# Mutations in a nanobody directed at a DUF4129 domain-containing protein

The target was a DUF4129 domain-containing protein from Candidatus Lokiarchaeota.

Target sequence: MAKKKKGKSTGQSFDLSGKLKNIQTLVLTKRPKEAIAYQYMLFTMICGMKYREAKHPSQSIRDFAMTMVRNHSLNPANVYPFVQEVEHIIYGGRQPDNEAYQRSLERFGEVFREITGKKLPKL

Starting nanobody, numbered sequentially along the chain like the target: QVQLVETGGGLVQAGGSLRLSCVASGGTSSIFKMGWFRQAPGKERDFVAGITFAGNTPYYQDSVKGRFTISRDNAKNTVYLQMNSLKPEDTAVYYCKASVPSSGEYGVLIDVWGRGTLVTVSS

Modelled complex:
């Protein structure tokens, strides 16, 4: 299927709102590890929306974040702690408790604000 | 809508200093952050330094940390880049960027670019 290359800003805004609510749903249904993985997926999506650069499957979570810092001016003080937390929770085999989830959500909110200029809505 | 004009480029010997200015006009009250990028011949445009307006918080690419300082004059809608201890590797066209909110509720920031100013550092 051929991809349409002309996007509309209104469609992107509505998609993001619904996708943000999925994070809350995953936590409310006792799936916090999946909620944190979803935060990272949304991070890559909003980067793609702003910078028109998709994460390639061959890039690690860390490699993509480094590219955003180096090429697109994302602040490493916001991005690197977020990605380190995602890696720790997703690949470390550890089940996140509520404190770990809240920490990841705060860090996601910082990178969300840096890309959108807006606070993360209450989830 | 927002327009950016860079000044202050020129020829300088290695070890010298230059101060770049970027004046923003037209709808400037909504600017979320401003920053500097540079593009050397045959290379991609790279981030140099940024400043968020909410806290006047500067951040820098590692290669310029300690040598370059970004600052802001709120009264004049102007951002400066003080470049000290210049090296031939700093030779590039320097571009100012401003990030402004989009019209969408959850849209990403929109980037506006200046025309650039040439900095040449001779050895």
């Amino acid at each position: 299927m051929a991809k349409k290359k002309k996007g509309k800003s209104t469609g992107q805004s509505f998609d993001l709102s619904g996708k943000l609510k999925n994070i809350q749903t995953l936590v409310l249904t006792k799936r916090p590890k999946e909620a944190i993985a979803y935060q990272y997926m949304l991070f890559t999506m909003i980067c793609g929306m702003k910078y028109r650069e998709a994460k390639h499957p061959s890039q690690s979570i860390r490699d993509f974040a480094m590219t955003m810092v180096r090429n697109h001016s994302l602040n490493p003080a916001n991005v690197y702690p977020f990605v380190q937390e995602v890696e720790h929770i997703i690949y470390g085999g550890r089940q996140p408790d509520n404190e770990a989830y809240q920490r990841s959500l705060e860090r996601f909110g910082e990178v969300f604000r840096e890309i959108t200029g807006k606070k993360l809505p209450k989830l | 809508q927002v327009q950016l004009v860079e000044t202050g480029g020129g020829l300088v010997q290695a070890g010298g200093s230059l101060r770049l200015s970027c004046v923003a006009s037209g709808g400037t009250s909504s600017i979320f952050k401003m920053g500097w990028f540079r593009q050397a011949p045959g290379k991609e445009r790279d981030f140099v330094a940024g400043i968020t307006f909410a806290g006047n918080t500067p951040y820098y690419q590692d290669s310029v940390k300690g040598r370059f300082t970004i600052s802001r004059d709120n009264a004049k809608n102007t951002v400066y880049l003080q470049m000290n201890s210049l090296k031939p590797e700093d030779t590039a066209v320097y571009y100012c960027k401003a990030s402004v909110p989009s019209s969408g509720e959850y849209g990403v920031l929109i980037d506006v670019w200046g025309r650039g100013t040439l900095v040449t550092v001779s050895s």

All structures and mutational effects were computed, with outcomes judged from interface scores, and none was measured experimentally.

## S102N

S102N, in CDR3 of the nanobody, gave a far lower predicted affinity than the starting design, which remained the baseline. Ser102 had only grazed target Lys118, and the mutant could not be placed on the target with confidence. So marginal a contact did not explain so large a loss.

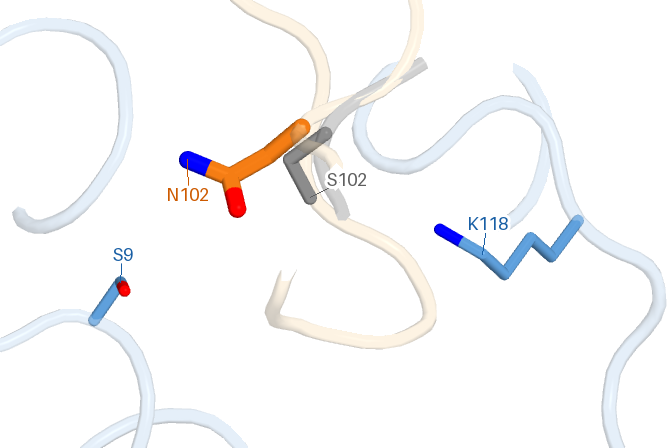
S102N near target Ser9 and Lys118, overlaid on the baseline pose, with the old side chain in gray, the new one in orange and target residues in blue. Throughout, dashed lines are the polar contacts of just the one model drawn; some don't hold up in repeat predictions, and the text doesn't count them.

## F32I and S99V

The mutant combining F32I in CDR1 with S99V in CDR3 was inferior by the score and was discarded. Phe32 had rested against target Arg113, Glu114 and Gly117, at a helix end and the following loop. The mutant bound in a different pose, with Ile32 against target Glu106 instead. Val99 made no stable contact, whereas Ser99 had lightly touched target Lys50. The change of pose could not be assigned to either mutation.

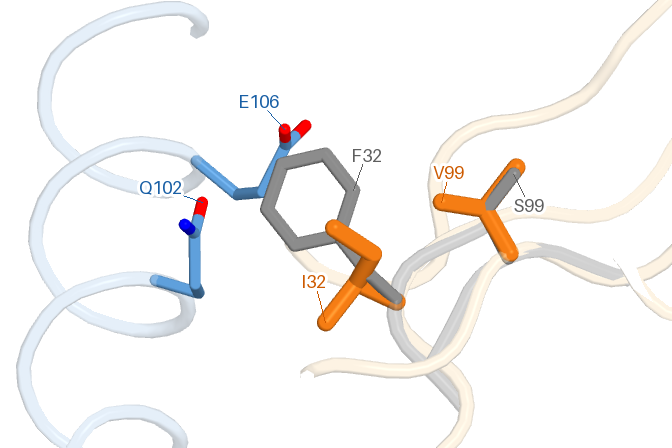
F32I and S99V with target Gln102 and Glu106, the previous binder superimposed on the new pose.

## F32W

With F32W, predicted affinity was far lower, and the baseline was unchanged. The phenylalanine's packing against target Arg113, Glu114 and Gly117 gave way to a model with no reliable binding mode. Tryptophan kept the aromatic character but added bulk, which suggested that this helix end had little room for a larger ring.

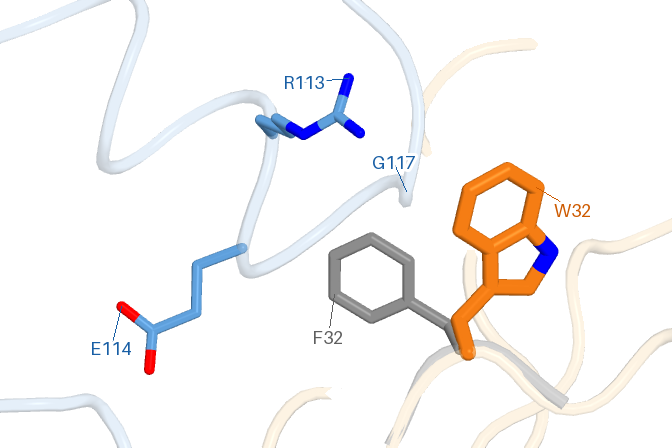
F32W beside target Arg113, Glu114 and Gly117, overlaid on the baseline pose.

## Y106N and L109A

Two CDR3 mutations, Y106N and L109A, together gave a higher predicted affinity, and this mutant became the baseline. Tyr106 had only skimmed target Ser13, Leu16 and Lys118. Asn106 lay against target Asp15 and Leu16 and formed hydrogen bonds to the backbone of Leu16 and Ser17. A short amide is well suited to the exposed backbone where a loop enters a helix.

Ala109 gave up the leucine's packing against target Ile115 and Gly117, but retained contact with Thr116 and the main-chain hydrogen bonds to Lys50 and Ile115. The pose shifted, allowing Thr52 and the Thr57 backbone in CDR2 to hydrogen-bond with target Asn75, while Phe32 exchanged target Arg113 for Thr116. The gain could have come from either mutation or both.

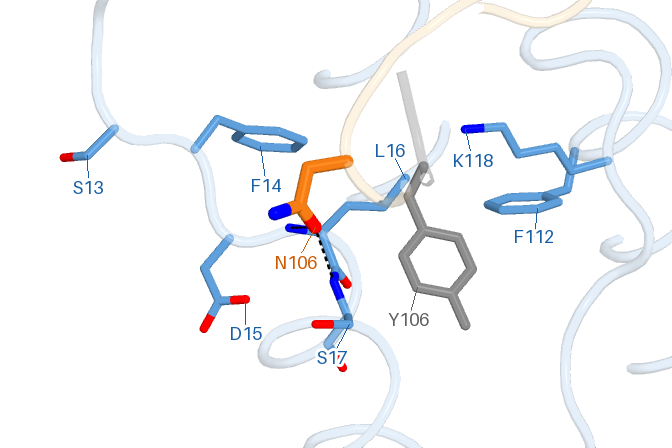
Y106N among target residues including Asp15, Leu16, Ser17 and Lys118.

## K33L and G104A

Pairing K33L in CDR1 with G104A in CDR3 was far inferior by the score, and neither mutation was kept. Lys33 had formed a salt bridge with target Glu114 and a hydrogen bond to the Ser73 backbone, while the main chain of Gly104 had bonded to target Lys118. The mutant had no dependable pose. Leucine can supply neither of the lysine's polar interactions, making K33L the likelier cause, although it was not tested alone.

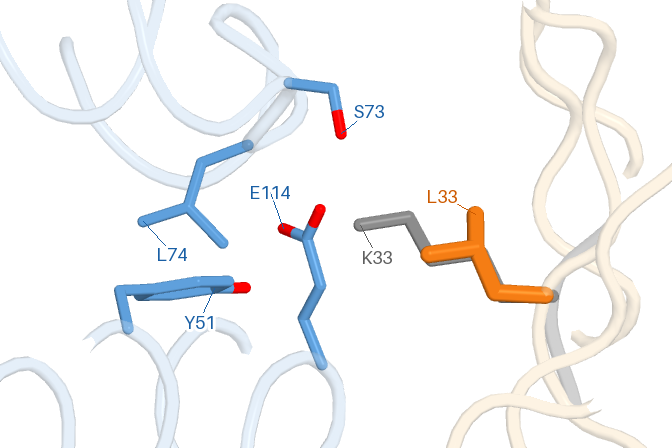
K33L with target Tyr51, Ser73, Leu74 and Glu114, overlaid on the baseline pose.

## F32I

Introduced alone into the baseline carrying Asn106 and Ala109, F32I raised predicted affinity and was carried forward. Ile32 preserved the packing against target Glu114 and Gly117 but no longer reached Thr116, and nanobody Pro101 lost its contact with target Lys118. Lost contacts did not account for an improvement, though a compact aliphatic group may have fitted the helix end more easily than a ring. The earlier result with F32I and S99V therefore probably reflected the valine or the different background.

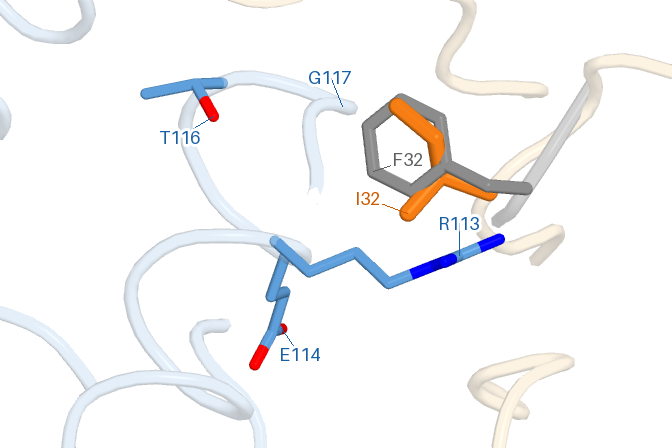
F32I next to target Arg113, Glu114, Thr116 and Gly117.

## V108I and A109G

Predicted affinity was lower for the CDR3 pair V108I and A109G, so the baseline stood. Val108 had contacted target Met49 and Lys50, whereas Ile108 contacted Phe14, Ile46 and Lys50. Gly109 lost the alanine's main-chain hydrogen bonds to target Lys50 and Ile115, along with its packing against Thr116. Since leucine and alanine had both supported those bonds, the flexibility of glycine may have loosened this segment.

Framework residues Phe37 and Phe47 gained contacts in the target's Arg70 to His72 stretch, but the Thr57 backbone bond to target Asn75 disappeared.

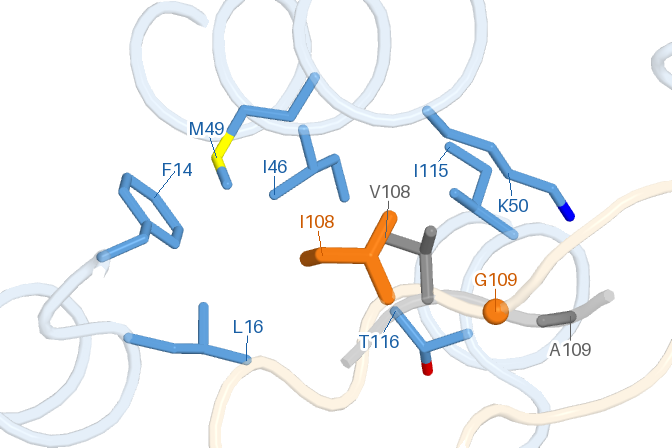
V108I and A109G with target residues including Phe14, Ile46, Met49, Lys50 and Ile115.

## S99T and G107A

The CDR3 mutant with S99T and G107A was far inferior by the score and was set aside. Locally, little changed: Thr99 remained at the fringe of target Lys50 and also brushed Glu114, and Ala107 kept the glycine's backbone hydrogen bond to target Lys118. Elsewhere, Ile32 lost its packing against target Glu114 and Gly117, and Thr52 its packing against Asn75, while Phe37 and Lys97 gained contacts with target His72. The penalty may have arisen from this wider rearrangement, which could not be traced to one mutation.

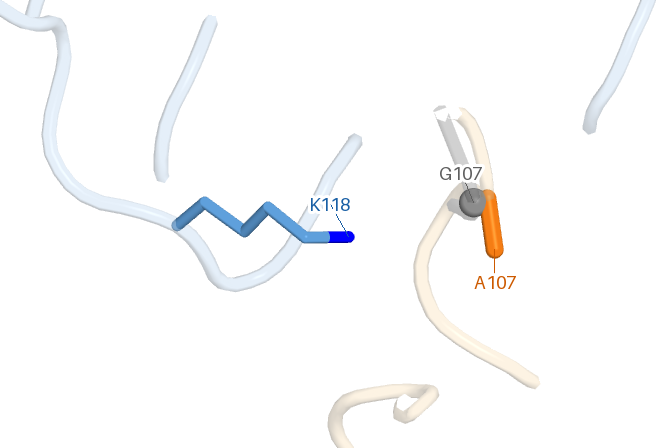
G107A beside target Lys118.

## P101A

P101A in CDR3 left predicted affinity far lower and was not retained. Alanine touched target Gly117 just as proline had, and the losses appeared in CDR2. Thr52 and Thr57 no longer hydrogen-bonded to target Asn75, and Thr52 lost contact with Glu114, although Lys97 gained a bond to the target His72 backbone. Proline restricts backbone rotation, so it may have held CDR3 in a shape that let the other loops seat properly.

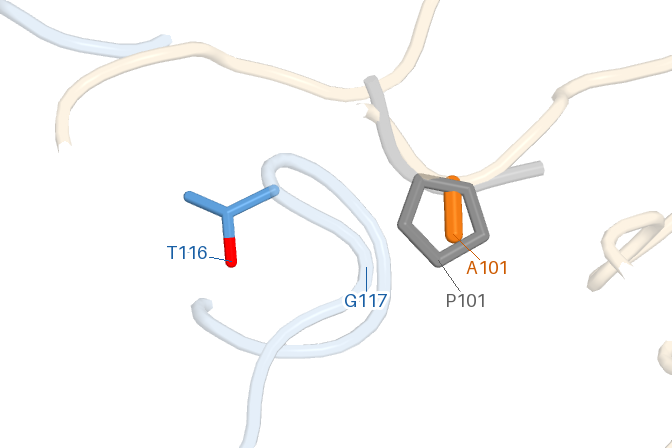
P101A with target Thr116 and Gly117.

## T57S and G104S

T57S in CDR2, combined with G104S in CDR3, was superior by the score, and both mutations entered the baseline. Ser57 kept the threonine's backbone hydrogen bond to target Asn75 and added a side-chain bond to the same loop residue. Without the methyl group, the hydroxyl may have turned more freely toward the amide. Ser104 maintained the glycine's backbone bond to target Lys118. The visible gain was thus at position 57, but the two contributions were not separated.

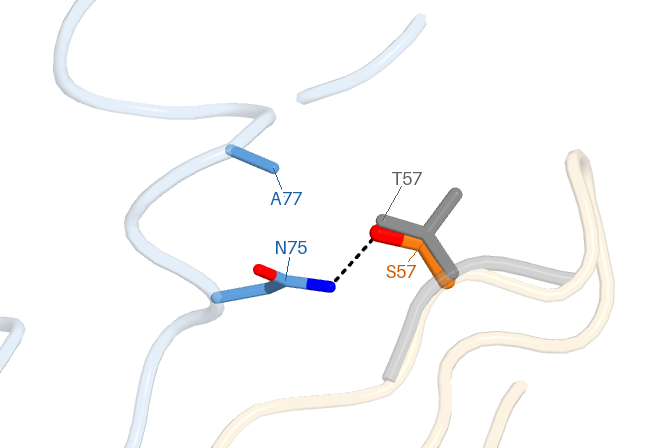
T57S near target Asn75 and Ala77.

## I32H and P101H

Histidines introduced by I32H and P101H gave a far lower predicted affinity, leaving the baseline in place. His32 still lay against target Glu114 and Gly117 and added a hydrogen bond to the Glu114 backbone. His101 kept the Gly117 contact, and the backbone of nanobody Glu105 gained a bond to target Lys118. These contacts did not explain the decline. Removal of the proline was a plausible cause given the P101A result, and a ring at position 32 may also have contributed.

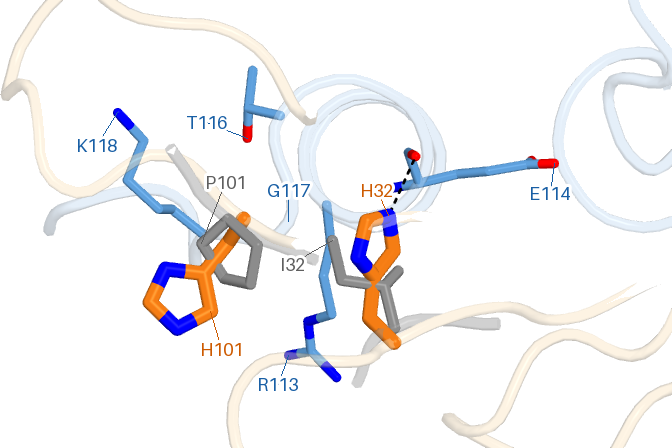
I32H and P101H alongside target Arg113, Glu114, Thr116, Gly117 and Lys118.

## S57D and V108I

The combination of S57D and V108I proved far inferior by the score and was dropped. Asp57 still bonded to target Asn75 through its side chain, but the backbone bond was gone. Ile108 met the same target helix residues as Val108 did in this baseline, namely Ile46, Met49 and Lys50, so its extra carbon reached nothing new. Ser99 gained a hydrogen bond to target Lys50, while Thr52, Pro101 and Asn106 lost packing against target Asn75, Gly117 and Asp15, respectively. Either the added charge or the added bulk could have disturbed the fit.

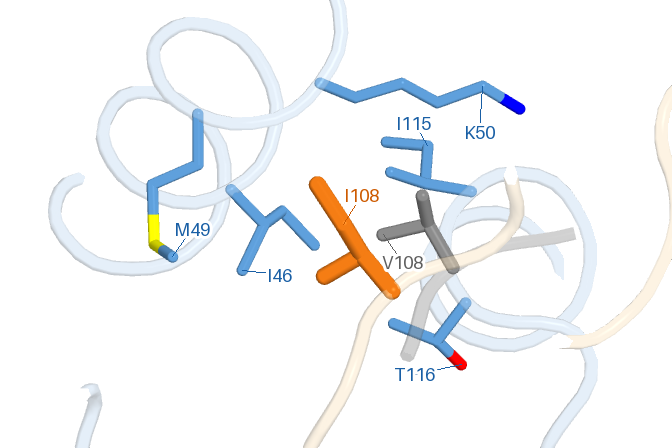
V108I with target Ile46, Met49, Lys50, Ile115 and Thr116.

## S99E and G107Q

Predicted affinity was essentially unchanged by S99E and G107Q, and the baseline was kept. Glu99 turned the serine's slight contact with target Lys50 into a salt bridge, and Gln107 preserved the backbone bond to target Lys118. Val108 and Ala109 gained packing against target Ile115 and Lys50, respectively. The new ion pair may have added little because nanobody Asp111 already paired with Lys50, or the glutamine may have offset its benefit.

Position 107 evidently did not require glycine. This cast some suspicion on the β-branched threonine and valine tried earlier at position 99, though neither had been isolated.

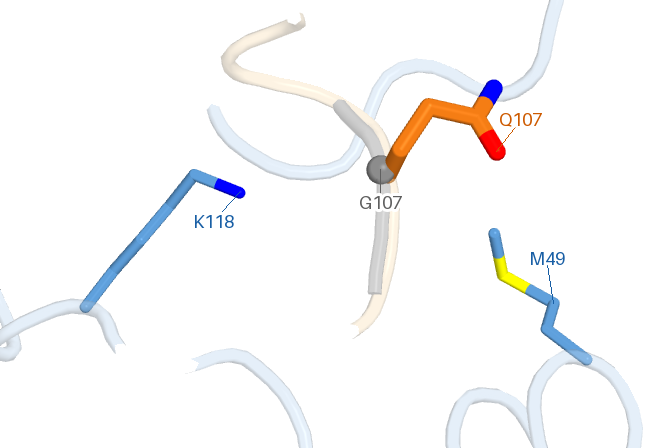
G107Q near target Met49 and Lys118.

## S57I and D111T

For S57I together with D111T in CDR3, predicted affinity was far lower, and the mutant was rejected. Ser57 had hydrogen-bonded to target Asn75, and Asp111 had formed a salt bridge with target Lys50. No credible complex was obtained after the mutations. Isoleucine lacks a hydroxyl and threonine lacks a charge, so polar anchors at separate sites were probably weakened at once.

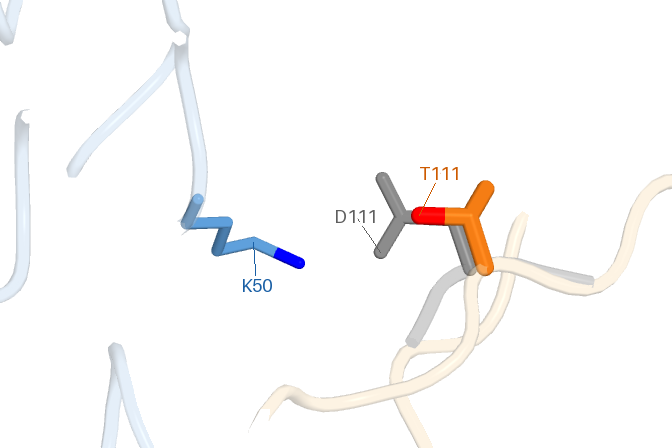
D111T beside target Lys50, overlaid on the baseline pose.

## A109R and D111V

The mutant carrying A109R and D111V was far inferior by the score and did not replace the baseline. Ala109 had made main-chain bonds to target Lys50 and Ile115 and rested against Thr116, and Asp111 had paired with Lys50. The mutant's pose was too uncertain to interpret. Valine removed the negative charge facing Lys50, while arginine would have placed a bulky positive group nearby, and either could have been unfavorable.

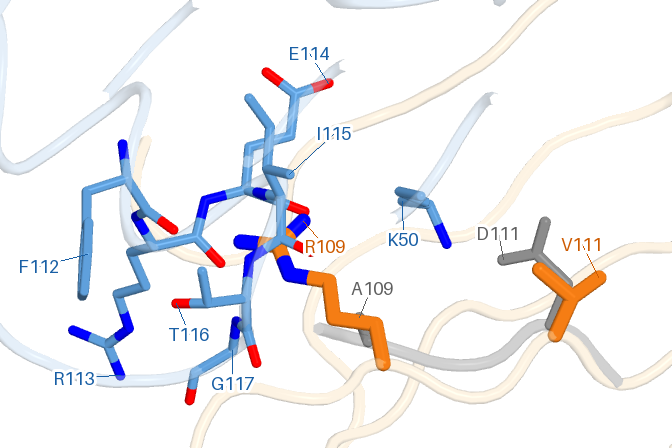
A109R and D111V with target Lys50 and the Phe112 to Gly117 segment, overlaid on the baseline pose.

## Final design and target preferences

The best design carried F32I, T57S, G104S, Y106N and L109A. Its predicted affinity was far higher than that of the starting nanobody, and its interface was modelled with confidence.

Final sequence: QVQLVETGGGLVQAGGSLRLSCVASGGTSSIIKMGWFRQAPGKERDFVAGITFAGNSPYYQDSVKGRFTISRDNAKNTVYLQMNSLKPEDTAVYYCKASVPSSSENGVAIDVWGRGTLVTVSS

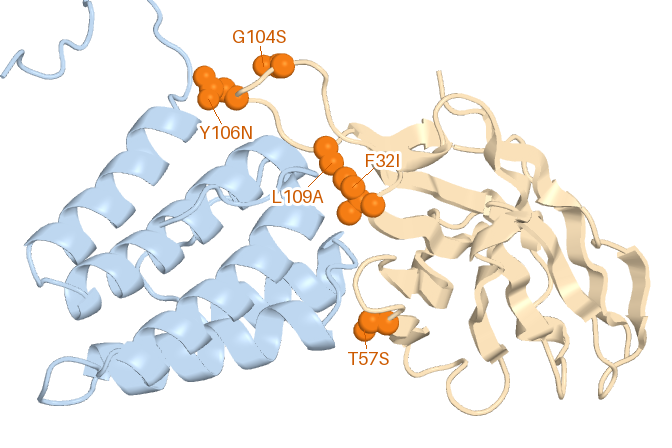
The final complex, with the target in pale blue, the nanobody in pale orange and side chains that differ from the start as orange spheres.

The predictions favored charged partners for target Glu114 and Lys50, supplied by nanobody Lys33 and Asp111. Every mutant lacking either was far inferior, although each carried a second mutation. At the target's Ser73 to Asn75 loop, small hydroxyl side chains, Thr52 and Ser57, bonded to Asn75, while Phe37, Phe47 and Tyr59 covered Ser73. The short amide of Asn106 suited the backbone at target Leu16.

Elsewhere, the predictions favored compact side chains and a well-supported CDR3 backbone. Ile32 fitted against target Glu114 and Gly117, Val108 sufficed against Ile46, Met49 and Lys50, and Pro101 appeared to maintain the loop's shape. Ser104, Gly107 and Ala109 bonded through their main chains, the first two to target Lys118 and the last to Lys50 and Ile115.

The changes most clearly disfavored were tryptophan at nanobody position 32, alanine in place of Pro101 and asparagine in place of Ser102. Evidence from double mutants alone also argued against aspartate or isoleucine at 57, β-branched residues at 99, isoleucine at 108, and glycine or arginine at 109.